Side-chain swaps in a minibinder against MLP-like protein 43

The target, MLP-like protein 43 from Arabidopsis thaliana: AEASSLVGKLETEVEIKASAKKFHHMFTERPHHVSKATPDKIHGCELHEGDWGKVGSIVIWKYVHDGKLTVGKNKIEAVDPEKNLITFKVLEGDLMNEYKSFAFTLQVTPKQGESGSIAHWHLEYEKISEEVAHPETLLQFCVEISKEIDEHLLAEE

The starting 66-residue minibinder: MREVRRLLKVRLGGSYYTEIEVPAREAARAIESTLRLKRDQPLERLEVEDLGDGWVRIIIEFGPPQ

The site centres on a target strand running from V7 to I16, with acidic side chains at E11, E13 and E15. The binder's first strand pairs with it through the backbones of V4, R6, L8 and V10, while the binder's helix meets a target helix at E136 and Q140. All structures and changes in binding here are computed, not measured. Swaps always name binder residues, and each design is built on and compared with the best design so far.

The swap K9->R is predicted to be tolerated, leaving binding about the same. The lysine lies against target E13, and arginine keeps that contact while adding a salt bridge. Binder R11 meanwhile loses its close fit against target E15, which may offset the gain. The swap is not kept.

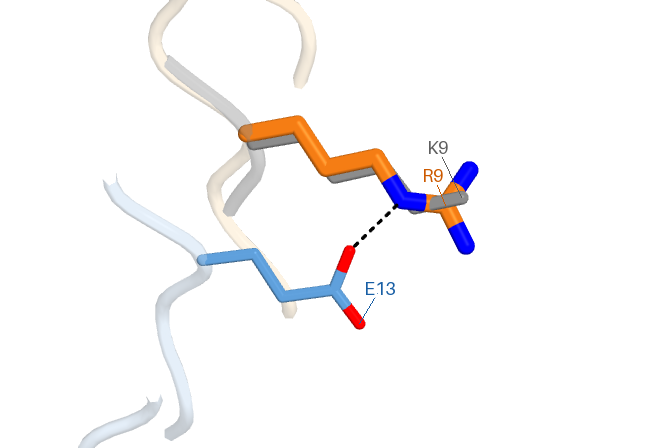
Binder K9->R beside target E13, with the old side chain gray, the new one orange and target residues blue. Each close-up shows one of several predicted models, with close polar atoms joined by dashes; only those that persist from model to model count as bonds in the text.

V10->Y is predicted to be severely damaging. The valine makes backbone hydrogen bonds with target E13 and E15 and rests against target V143. With tyrosine, the binder cannot be placed reliably, so there are no new contacts to compare. The ring may be too large for the space, and valine stays.

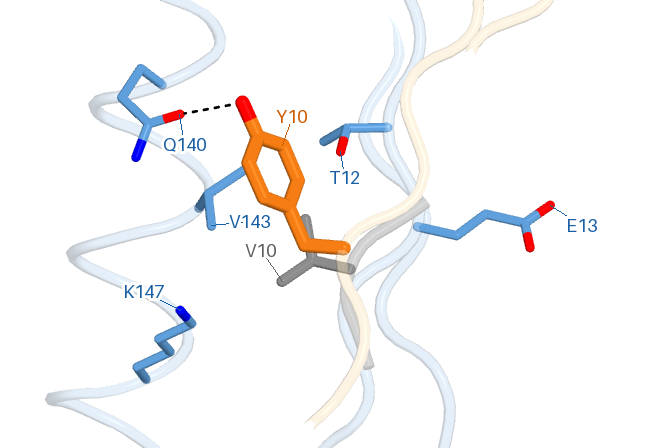
Binder V10->Y with target T12, E13, Q140, V143 and K147.

R11->P is predicted to boost binding and gives the best design so far. In the loop after the first strand, proline gives up arginine's salt bridge to target E15 but still touches that residue. The contacts do not explain the gain, though proline's restricted backbone may steady the loop.

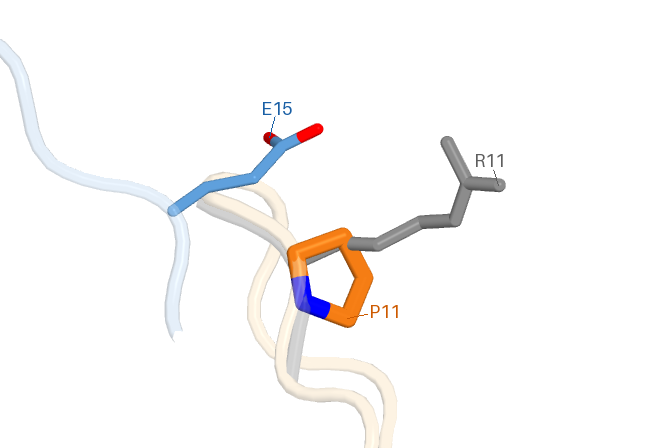
Binder R11->P next to target E15.

Together, R6->K, K9->R and Y16->Q outperform in silico, and all are carried forward. Binder K6 retains the strand pairing and the salt bridge to target E136, while binder R9 adds a bridge to target E13. On the binder's second strand, Q16 forms a hydrogen bond with target Q140, which tyrosine only grazed. The added polar contacts may help, but K9->R was neutral alone in an earlier background, and no single swap can take the credit.

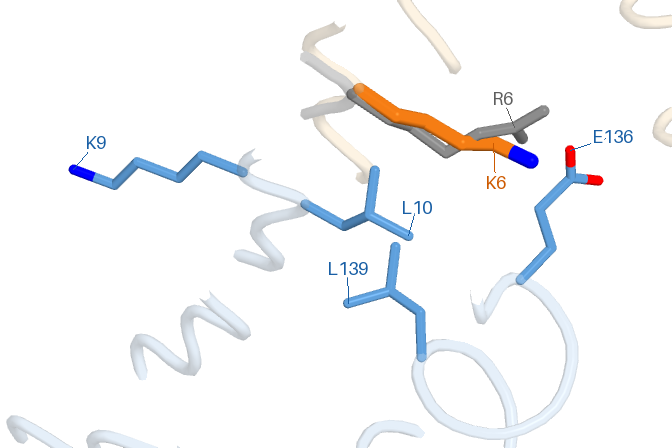
Binder R6->K among target K9, L10, E136 and L139.

The combination of G13->D, E32->A and K38->Q is predicted to be slightly advantageous and becomes the best design so far. Binder positions 13, in a loop, and 32, in the helix, have no lasting contact with the target before or after. Further along that helix, Q38 replaces lysine's glancing contact with a hydrogen bond to target Q140. Two amides can pair well, but that bond's contribution is not isolated.

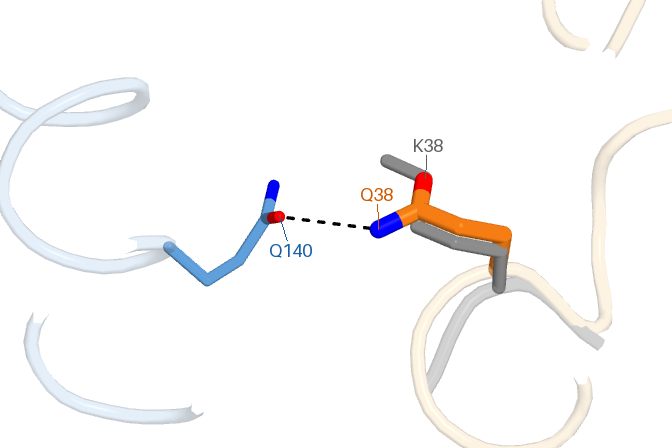
Binder K38->Q beside target Q140.

A design with L7->K, P11->K and E26->T is predicted to diminish binding and is set aside. Binder K7 touches target E11 but loses leucine's contact with target E13. Binder K11 sits more closely against target E15, and binder T26 gives up a faint contact with target H134. Salt bridges from binder K6 and R9 also disappear, which may outweigh new ones from binder R5 and R25.

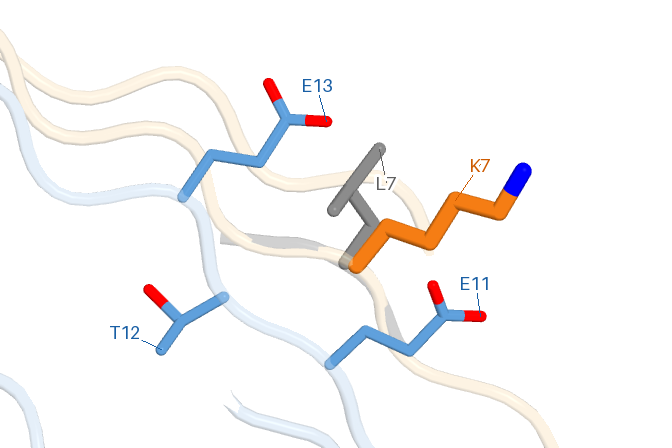
Binder L7->K with target E11, T12 and E13.

With K6->R, R9->H and Q38->F, the design underperforms in silico by a wide margin and is dropped. Binder R6 preserves the bridge to target E136. Binder H9 trades a salt bridge for hydrogen bonds to target E13 and E15, and binder F38 leans on target Q140 without a hydrogen bond. Mostly neutral histidine and nonpolar phenylalanine may suit these polar partners poorly, though their effects cannot be separated.

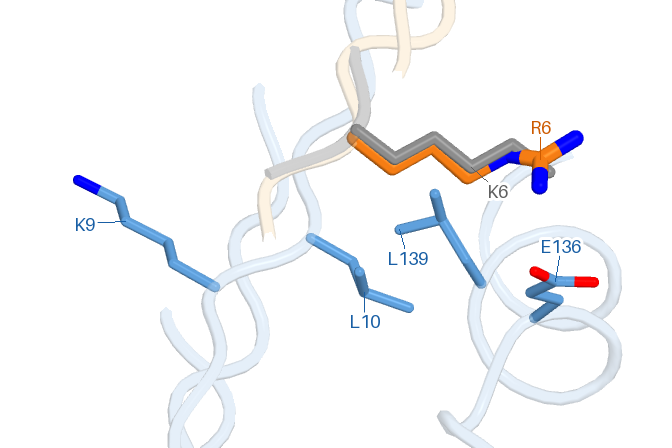
Binder K6->R among target K9, L10, E136 and L139.

T18->V is predicted to boost binding slightly and is carried forward. Neither side chain makes a stable target contact from this position on the binder's second strand, so the contacts offer no explanation. Valine favors strands and is more hydrophobic than threonine, so it may support the binder's own fold.

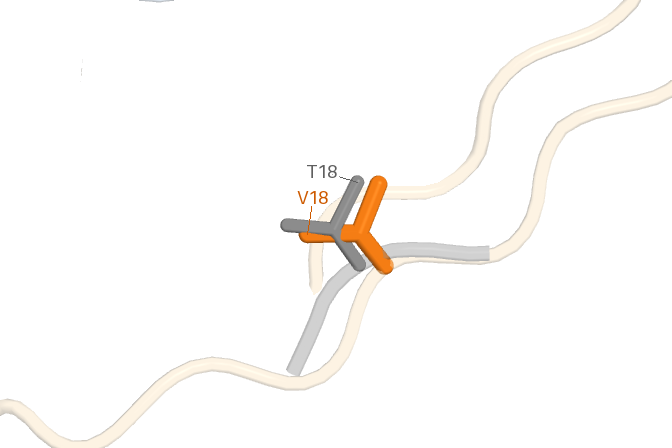
Binder T18->V, with no target residue near enough to draw.

Combining L12->H, R25->H and Q38->S is predicted to be neutral, and the swaps are not kept. Binder H12 preserves leucine's loop contacts with target E15, I16 and K17 and adds a hydrogen bond to target K111. In the binder's helix, H25 loses only marginal contacts, while the short S38 loses the bond to target Q140. Gain and loss may cancel.

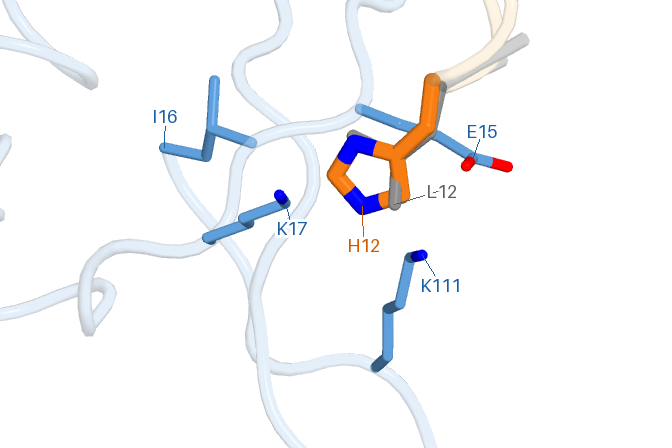
Binder L12->H with target E15, I16, K17 and K111.

L7->F is predicted to be tolerated, without benefit. Phenylalanine lies across target E11 and E13 just as leucine does, suggesting that this face of the strand has room for a ring but little use for one. Leucine stays.

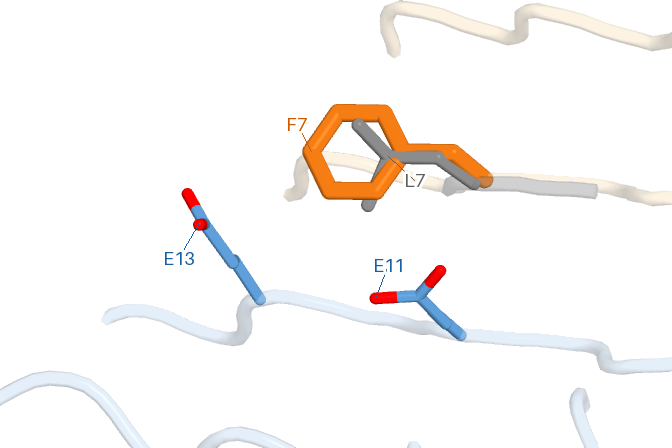
Binder L7->F beside target E11 and E13.

The swaps R5->Q, Q38->L and W55->Y are predicted to be damaging as a set and are not adopted. Binder Q5 removes a positive charge near target K9, and Y55, on the binder's fourth strand, gains a hydrogen bond to target S4. However, binder L38 cannot keep the hydrogen bond to target Q140, and binder K6 loses its bridge to target E136. These losses at the target helix plausibly dominate.

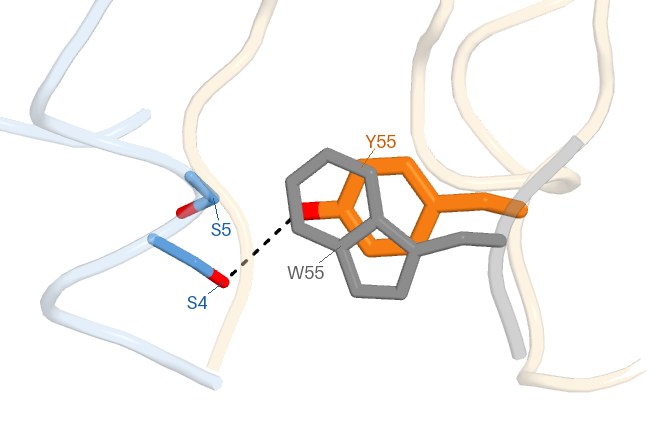
Binder W55->Y near target S4 and S5.

On its own, L7->K leaves predicted binding about unchanged and is not kept. Lysine maintains contact with target E11 and E13 and forms a salt bridge with the latter, but binder R9 loses its own bridge there. The two positive side chains may be competing for one carboxylate.

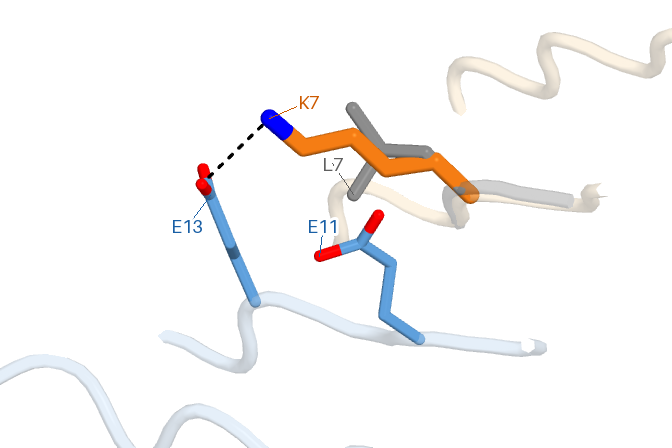
Binder L7->K beside target E11 and E13.

A design carrying V10->Y, L12->R and R25->H is predicted to diminish binding sharply and is discarded. Binder Y10 still touches target V143 and gains a hydrogen bond to target Q140, but loses backbone pairing with target E15. Binder R12 forms a salt bridge to that glutamate, giving up leucine's backbone bond and its contacts with target I16 and K17. Binder H25 makes no lasting contact. Given its earlier result alone, tyrosine is the likeliest cause, perhaps by prying the strand ends apart.

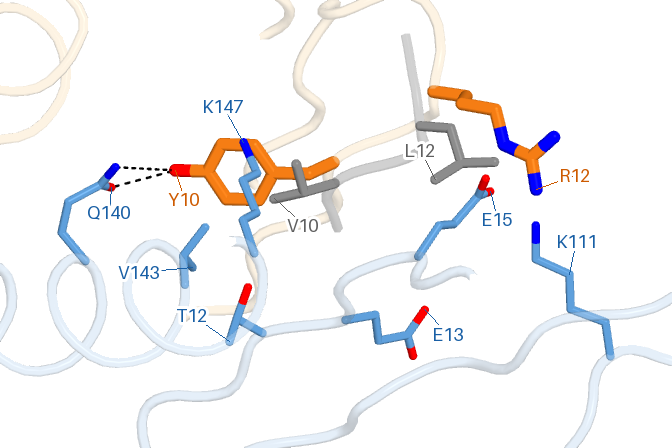
Binder V10->Y and L12->R with target residues including E13, E15, K111, Q140 and V143.

L12->Q is predicted to be tolerated, with no real change, so leucine remains. Glutamine keeps the backbone bond to target E15 and the contact with target K17. It also adds a hydrogen bond to the backbone of target E15, which may compensate for lost contact with target I16.

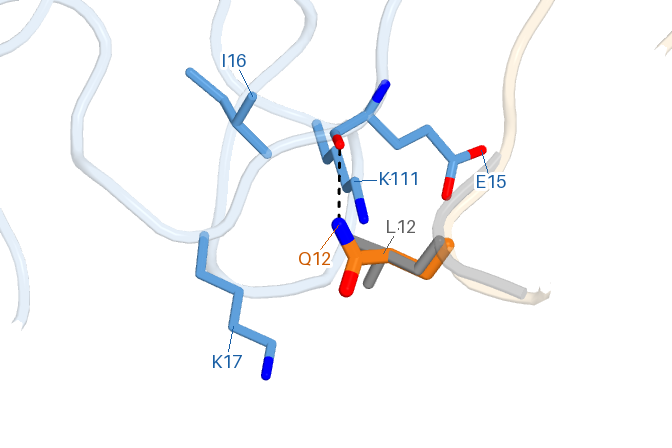
Binder L12->Q with target E15, I16, K17 and K111.

The best design overall carries R6->K, K9->R, R11->P, G13->D, Y16->Q, T18->V, E32->A and K38->Q. It far outperforms the start in silico, and its interface is modelled with confidence.

Its sequence: MREVRKLLRVPLDGSQYVEIEVPAREAARAIASTLRLQRDQPLERLEVEDLGDGWVRIIIEFGPPQ

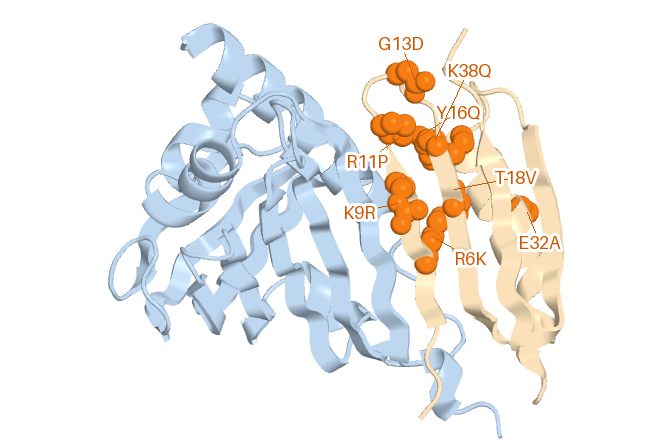
The final complex, with the target pale blue, the binder pale orange and side chains that differ from the start as orange spheres.

Against this target, the predictions favor unbroken strand pairing through binder positions 4, 6, 8 and 10, with a compact hydrophobic residue such as valine at 10 against target V143. They favor proline at binder position 11 and, slightly, valine at 18. The best design also has binder K6 and R9 opposite target E136 and E13, and binder Q38 bonded to target Q140, although support for these comes from combined swaps. Binder position 7 accepts leucine, phenylalanine or lysine, and position 12 accepts leucine, glutamine or, in combination, histidine, each preserving the backbone bond to target E15. The predictions argue against tyrosine at binder position 10 and against combinations that sacrifice polar contacts with target E136 and Q140 without adequate compensation. An extra salt bridge to the acidic target strand is not by itself expected to improve binding.